The surface that this nanobody covers on its target, a DUF5961 family protein, is formed by a helix, the acidic loop that follows it, and a neighbouring pair of strands joined by a turn. Nonpolar side chains lie there among glutamates and aspartates.

The target sequence is: MSNQEQTYLVRRSGERAGRLVQAQSIEEAAVAWLEVADAEDGELSVIVRPCDGHDEHCLVIDLGTGETRQC

The starting nanobody is: QVQLAESGGGLVQPGGSLRLSCSASGGKGVILEMGWYRQAPGKQRELVASIRLILLTPTNYADSVKGRFTISRDNVEKRVYLEMNNLKPEDTAVYYCNARRKRVNYWGQGTQVTVSS

In silico complex, binder last:
Amino acid sequence: MSNQEQTYLVRRSGERAGRLVQAQSIEEAAVAWLEVADAEDGELSVIVRPCDGHDEHCLVIDLGTGETRQC
Amino acid sequence: QVQLAESGGGLVQPGGSLRLSCSASGGKGVILEMGWYRQAPGKQRELVASIRLILLTPTNYADSVKGRFTISRDNVEKRVYLEMNNLKPEDTAVYYCNARRKRVNYWGQGTQVTVSS
């Protein structure tokens, strides 16, 4: 199955502003966002949506373990 | 800023094994990737192995070490290990720990690995 890069909007849950990132998938978009975000220890929730789509995906990322789950 | 501390280097005979360890401390924010580079005298620094610390844990190895070296991580301790087996004289180099956070690379001071009879 091939993945193509596309533009995603990524924002922290509860925040209105987000950032555009290029990624091949929802999870990779979250990683790309972390490259530029001011995130600290613990868990954080992000909302990821394809820029030209409507489907929002909510991820919880454990910054200590590196694991993710759906909200 | 992120501070990196390497350990585990030394002198070993060909065919021997060493285990390098690197711990990261200091700074705020997420370390996304850690790894090892090496530099022999008169040569450019080259990637040896790297591992991502977030989401899936893909690993990457230089062709010259595949099958002999294994990188692993302990995310809780912010530590990575390099298990080096079947060492050869051409593995002789200073090995540097690397960590990447927000597109910035941090480097340790290096640990010498010497493979010689």

All structures and effects on binding described here are computed, and none is measured. Numbering is sequential along each chain, without an antibody scheme. Binder residues are identified by position, while names such as L34 always belong to the target. Each variant is made from the parent, the best design up to that point.

The first variant changes L to W at position 32 in CDR1 and L to K at position 55 in CDR2. The former leucine rests on the target's L34 and E35, the latter on E27, V31 and T68. The modelled interface deteriorates sharply, and no reliable pose emerges. Excess bulk against the helix or a charge beside V31 could be responsible.

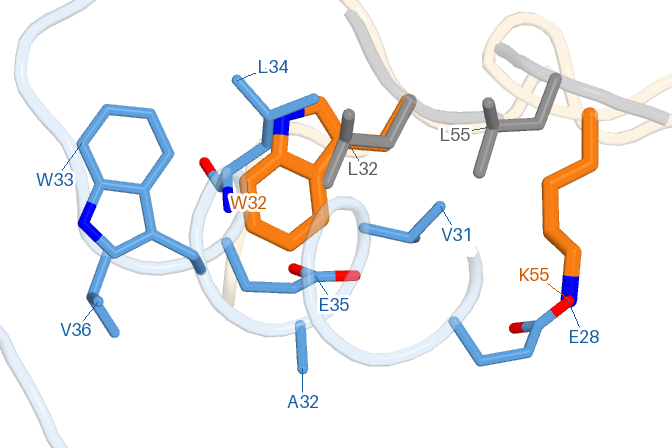
L to W at position 32 and L to K at position 55 are laid onto the parent's pose near V31, L34 and E35, with old side chains gray, new ones orange and target residues blue. In every panel, a dashed line is a polar contact in that particular model; some don't hold up in repeat predictions, and the text doesn't count them.

Next come R to E at position 52 and I to F at position 54, both in CDR2. The arginine pairs with E28 and touches V31, while the isoleucine meets G66. This variant is expected to be a weaker binder. Its placement is uncertain, so repulsion from E28 and crowding by the ring remain conjectures.

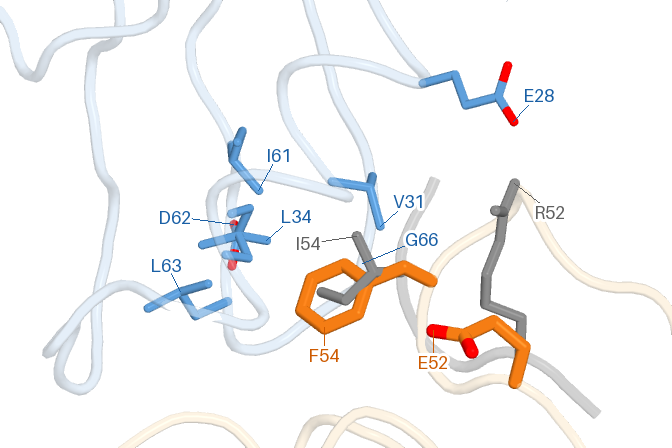
R to E at position 52 and I to F at position 54 appear with E28, V31 and G66.

In CDR3, K to R at position 102 replaces a lysine that forms a salt bridge with D38. Predicted binding is essentially unchanged, and the parent stays. Arginine makes the same bridge, suggesting that either positive group suits the acidic loop.

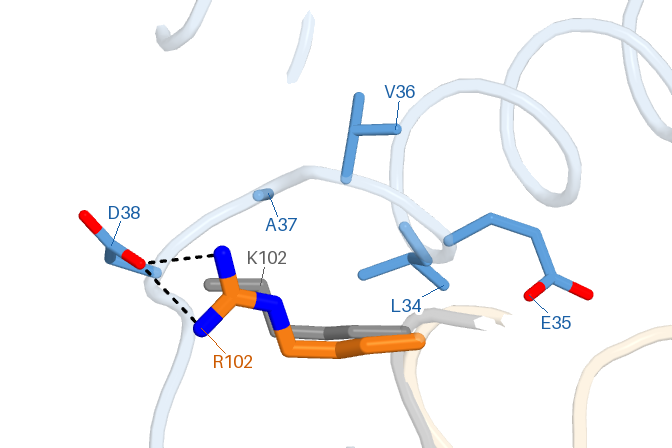
K to R at position 102 is shown beside A37 and D38.

K to R at position 102 is then combined with I to V at position 54, altering the residues that meet D38 and G66. The modelled interface is about as good as before, and neither mutation is kept. Both contacts persist, so the extra carbon of isoleucine seems dispensable in this setting.

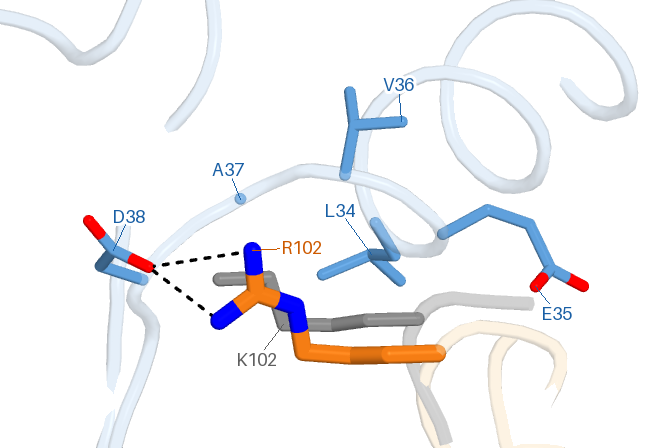
K to R at position 102 is drawn with the target from L34 to D38.

Another variant carries L to I at position 32, which lies on L34 and E35, and L to V at position 55, which lies on E27, V31 and T68. The pair is predicted to improve binding, and this variant becomes the parent. Both residues retain their partners, and the valine adds packing against I61 and a backbone hydrogen bond to G66. A shorter side chain may let CDR2 settle closer to the strands, although the two mutations are not tested separately.

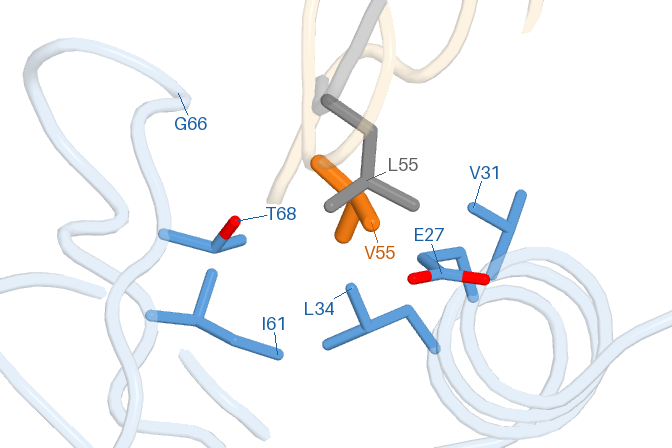
L to V at position 55 sits among E27, V31, I61, G66 and T68.

I to V at position 54 now accompanies V to L at position 55. In this parent, the isoleucine touches L34, I61, L63 and G66, and the valine spans E27, V31, I61 and T68. The modelled interface deteriorates. The backbone bond to G66 survives, but neither position reaches I61 and position 54 also leaves L63, which points to looser nonpolar packing.

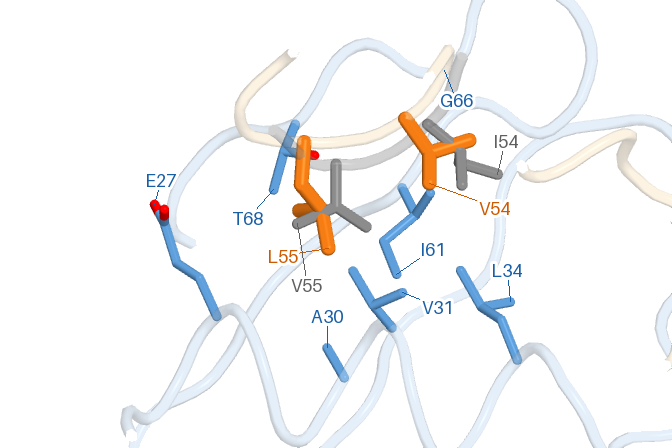
I to V at position 54 and V to L at position 55 face V31, L34, I61 and G66.

I to A at position 54 trims the same isoleucine, while R to S at position 103 replaces a CDR3 residue whose backbone bonds to E35. Together they are predicted to impair binding severely, leaving no dependable pose. Alanine may be too small to cover L34, I61 and L63, and serine may alter the shape of CDR3.

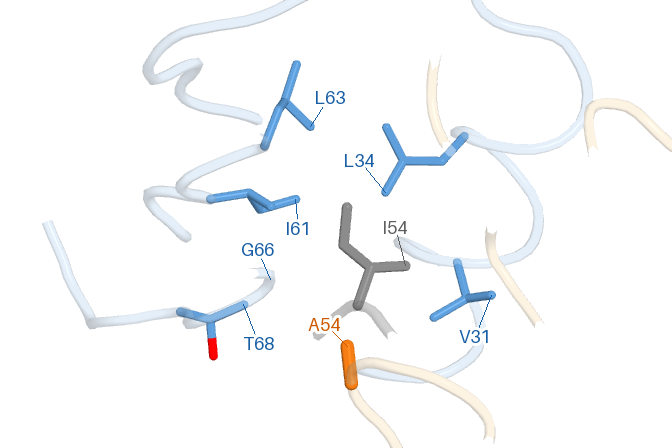
I to A at position 54 is overlaid on the parent's pose near L34, I61 and L63.

The next mutations are V to Y at position 30 in CDR1, where valine touches L63, and L to Y at position 56 in CDR2, where leucine touches E27. The variant is expected to be a stronger binder, and both are carried forward. The tyrosine at position 30 lies against L34, A39 and L63 and hydrogen bonds to the L34 backbone. The one at position 56 covers E27, E28 and V31 and bonds to E28. Rings with polar tips plausibly suit these sites, where nonpolar and polar groups mingle. Elsewhere, the lysine at position 78 gains a bond to the G64 backbone, position 55 leaves T68, and position 102 trades its D38 bridge for contact with E35.

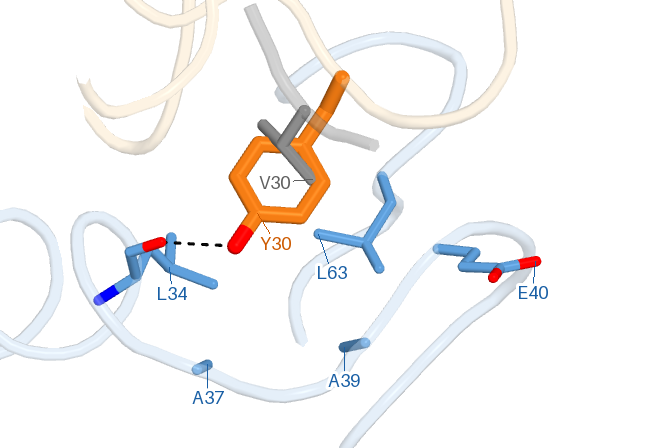
V to Y at position 30 is shown with L34, A39 and L63.

I to H at position 54 and V to H at position 55 replace residues that between them cover E27, V31, L34, I61 and G66. The modelled interface deteriorates greatly, and the binder cannot be placed with confidence. Polar rings are probably a poor match for this largely aliphatic patch.

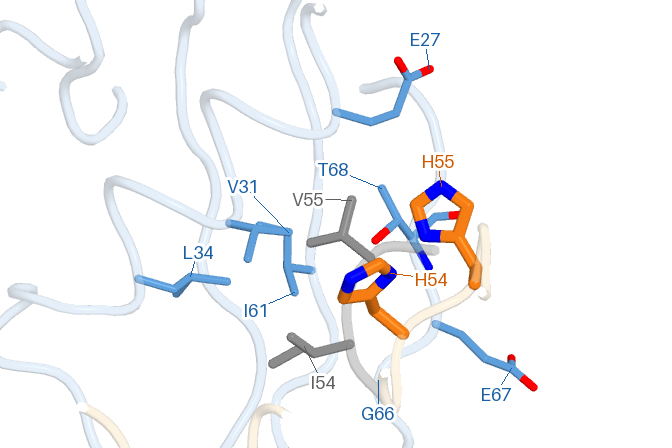
I to H at position 54 and V to H at position 55 are laid onto the parent's pose by V31, L34 and I61.

R to H at position 52 alters an arginine that now touches only V31. The mutation is predicted to impair binding. Histidine still meets V31, so the local contact does not explain the result. The cause may be indirect, as position 54 exchanges L34 and I61 for L63 and position 56 loses E27.

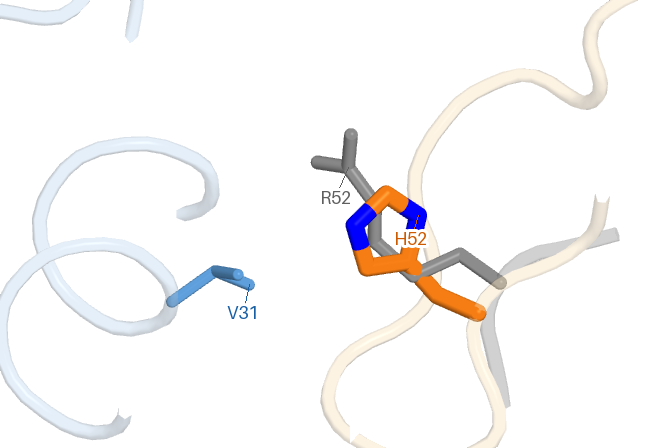
R to H at position 52 appears beside V31.

Y to A at position 30 removes the ring that lies on L34, A39 and L63. A weaker binder is expected. Alanine retains only L63, and the bond to the L34 backbone disappears, as does that from position 78 to G64. Although the D38 bridge returns, it apparently cannot make up for the tyrosine's reach and hydroxyl group.

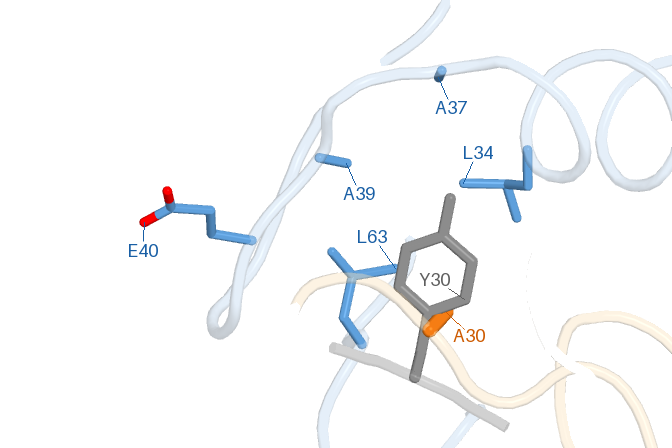
Y to A at position 30 is drawn among L34, A39 and L63.

G to R at position 29, where glycine grazes E40 and D41, is paired with Y to V at position 30, which replaces the same tyrosine. The modelled interface deteriorates. Arginine only brushes D41 and L63, forming no salt bridge, and valine holds just L63. The resemblance to the alanine variant suggests that losing the tyrosine is again costly.

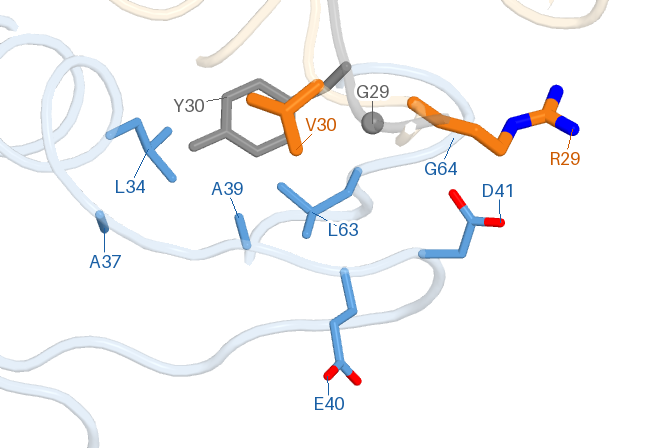
G to R at position 29 and Y to V at position 30 appear with L34, E40, D41 and L63.

K to I at position 102 replaces a lysine that now rests on E35 and bonds to the A37 backbone. This single mutation is predicted to impair binding greatly, and no convincing pose is found. Since arginine is tolerated in the starting design, the acidic loop probably favors a long, positive hydrogen bond donor here.

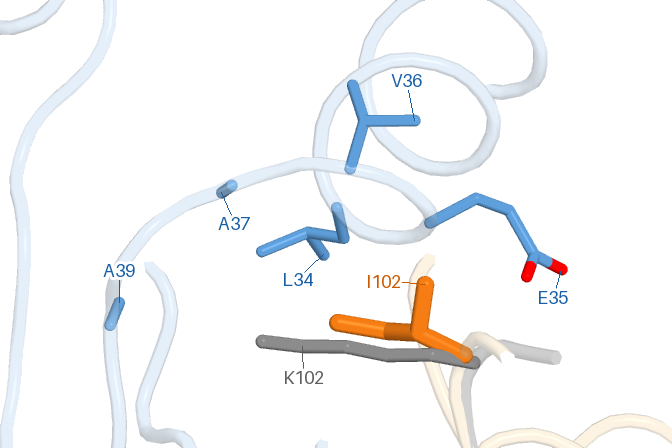
K to I at position 102 is superimposed on the parent's pose near E35 and A37.

G to L at position 29 comes with R to N at position 100 in CDR3. The glycine skims E40 and D41, and the arginine forms a salt bridge with E35. The variant is expected to be a weaker binder. Leucine scarcely reaches D41 and asparagine scarcely reaches E35, so a charge pair seems to be lost with little in return.

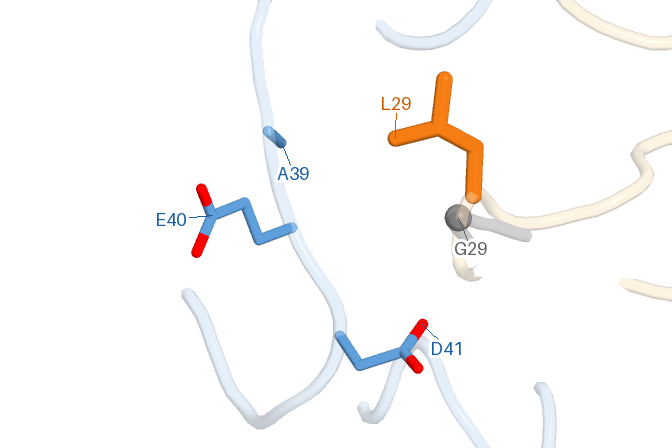
G to L at position 29 is shown near A39, E40 and D41.

Y to L at position 30 and R to H at position 100 change the residues bonded to the L34 backbone and to E35, respectively. The modelled interface deteriorates markedly. Leucine touches L34 and L63 but lacks the hydrogen bond and the A39 contact, while histidine offers E35 a hydrogen bond in place of a salt bridge. Weakening two loops' attachments at once may account for the size of the effect.

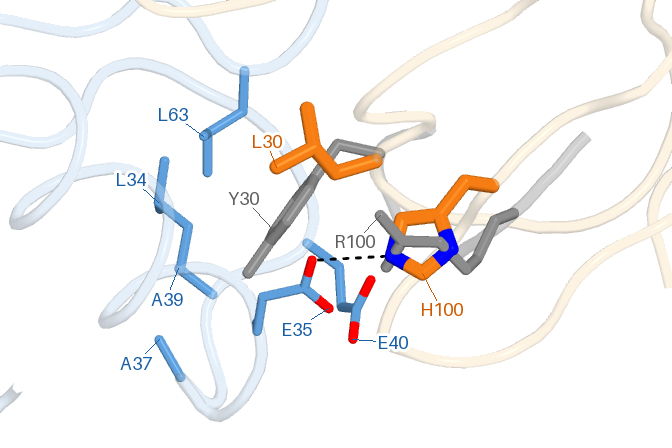
Y to L at position 30 and R to H at position 100 face L34, E35, A39 and L63.

I to V at position 54 is next made alone, in a parent whose isoleucine touches L34, I61 and G66. It is predicted to improve binding and is carried forward. Valine lies on L34 and L63, and CDR2 rearranges: positions 53 and 56 take over from position 55 in backbone bonding to G66, while position 56 gives up E28. The smaller residue may permit closer backbone pairing. Earlier variants containing this mutation bring no gain, so its value seems to depend on its neighbours, perhaps the tyrosines.

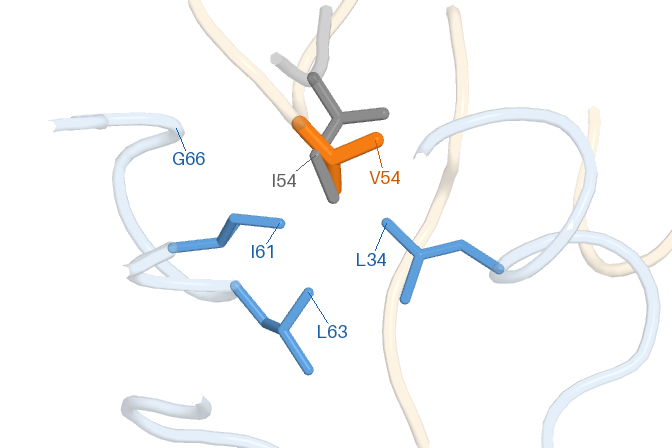
I to V at position 54 sits among L34, I61, L63 and G66.

Y to I at position 56 replaces a tyrosine that now lies against E27 and T68 and bonds through its backbone to G66 and T68. The result is expected to be a weaker binder. Isoleucine touches E27 and E28, but positions 53 and 56 lose their backbone bonds. Position 55 regains its bond to G66 and position 52 its bridge to E28, apparently without compensating. The ring may help hold CDR2 along the strand.

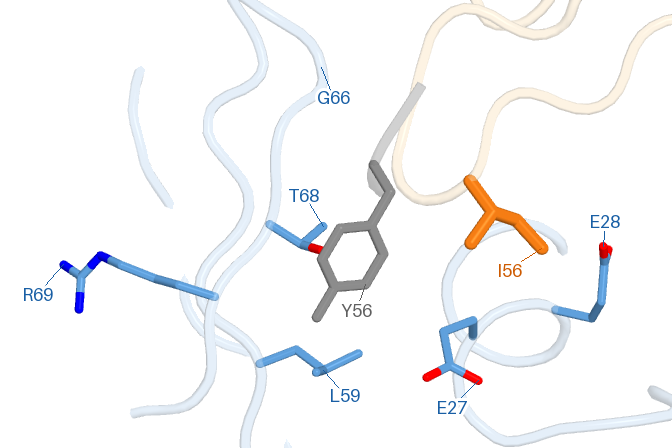
Y to I at position 56 is drawn with E27, E28, G66 and T68.

I to E at position 32 and R to K at position 103 both affect contacts with the helix. The isoleucine rests on L34 and E35, and the arginine on E35 and V36. The pair is predicted to impair binding severely, with no trustworthy pose. A carboxylate beside E35 is a likely cause, though the lysine may contribute.

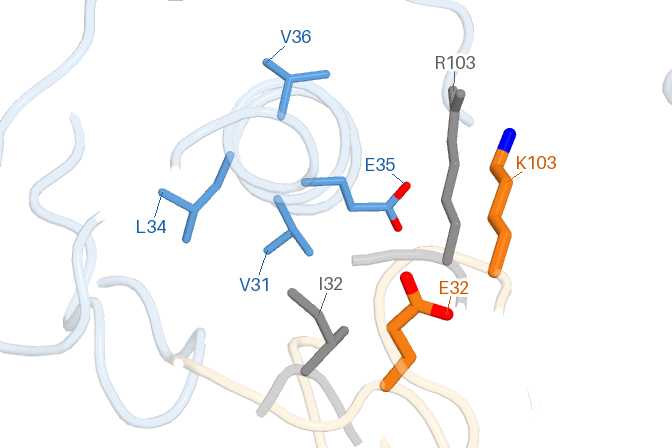
I to E at position 32 and R to K at position 103 appear beside L34, E35 and V36.

Y to D at position 30 and Y to F at position 56 replace one tyrosine on L34, A39 and L63 and another on E27 and T68. A much weaker binder is expected, and its placement is unresolved. Phenylalanine could in principle preserve the ring and backbone contacts, so suspicion falls on the aspartate near the acidic loop, but the effects cannot be separated.

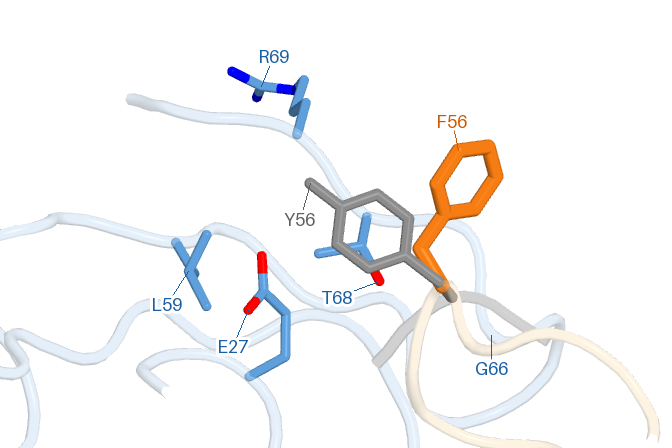
Y to F at position 56 is laid onto the parent's pose near E27, G66 and T68.

The best design overall carries V to Y at position 30, L to I at position 32, I to V at position 54, L to V at position 55 and L to Y at position 56. Its interface is modelled with confidence, and it is expected to be a far stronger binder than the starting nanobody.

Its sequence is: QVQLAESGGGLVQPGGSLRLSCSASGGKGYIIEMGWYRQAPGKQRELVASIRLVVYTPTNYADSVKGRFTISRDNVEKRVYLEMNNLKPEDTAVYYCNARRKRVNYWGQGTQVTVSS

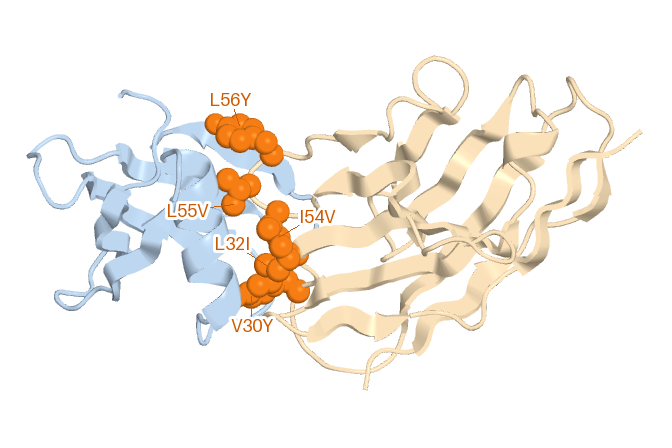
The final complex shows the target in pale blue and the binder in pale orange, with side chains that differ from the start as orange spheres.

For this target, the predictions favor a compact aliphatic centre, with isoleucine at position 32 and valines at positions 54 and 55 covering V31, L34, I61 and L63. Tyrosines flank it: position 30 reaches the L34 backbone and A39, and position 56 lies along the strand, joining position 53 in backbone bonds to G66. Long positive side chains are favored in CDR3, with arginine at position 100 pairing with E35, lysine at position 102 bonding to A37, and arginine at position 103 lying on E35 and V36. Arginine is also retained at position 52, on V31, and at framework position 73, which bonds to the G64 and T65 backbone but is never varied.

The predictions argue against shrinking either tyrosine or removing positive charge from CDR3. They also disfavor charged residues or bulky rings in the aliphatic centre, alanine at position 54, and new acidic groups facing this already acidic surface, although those lessons rest on paired mutations.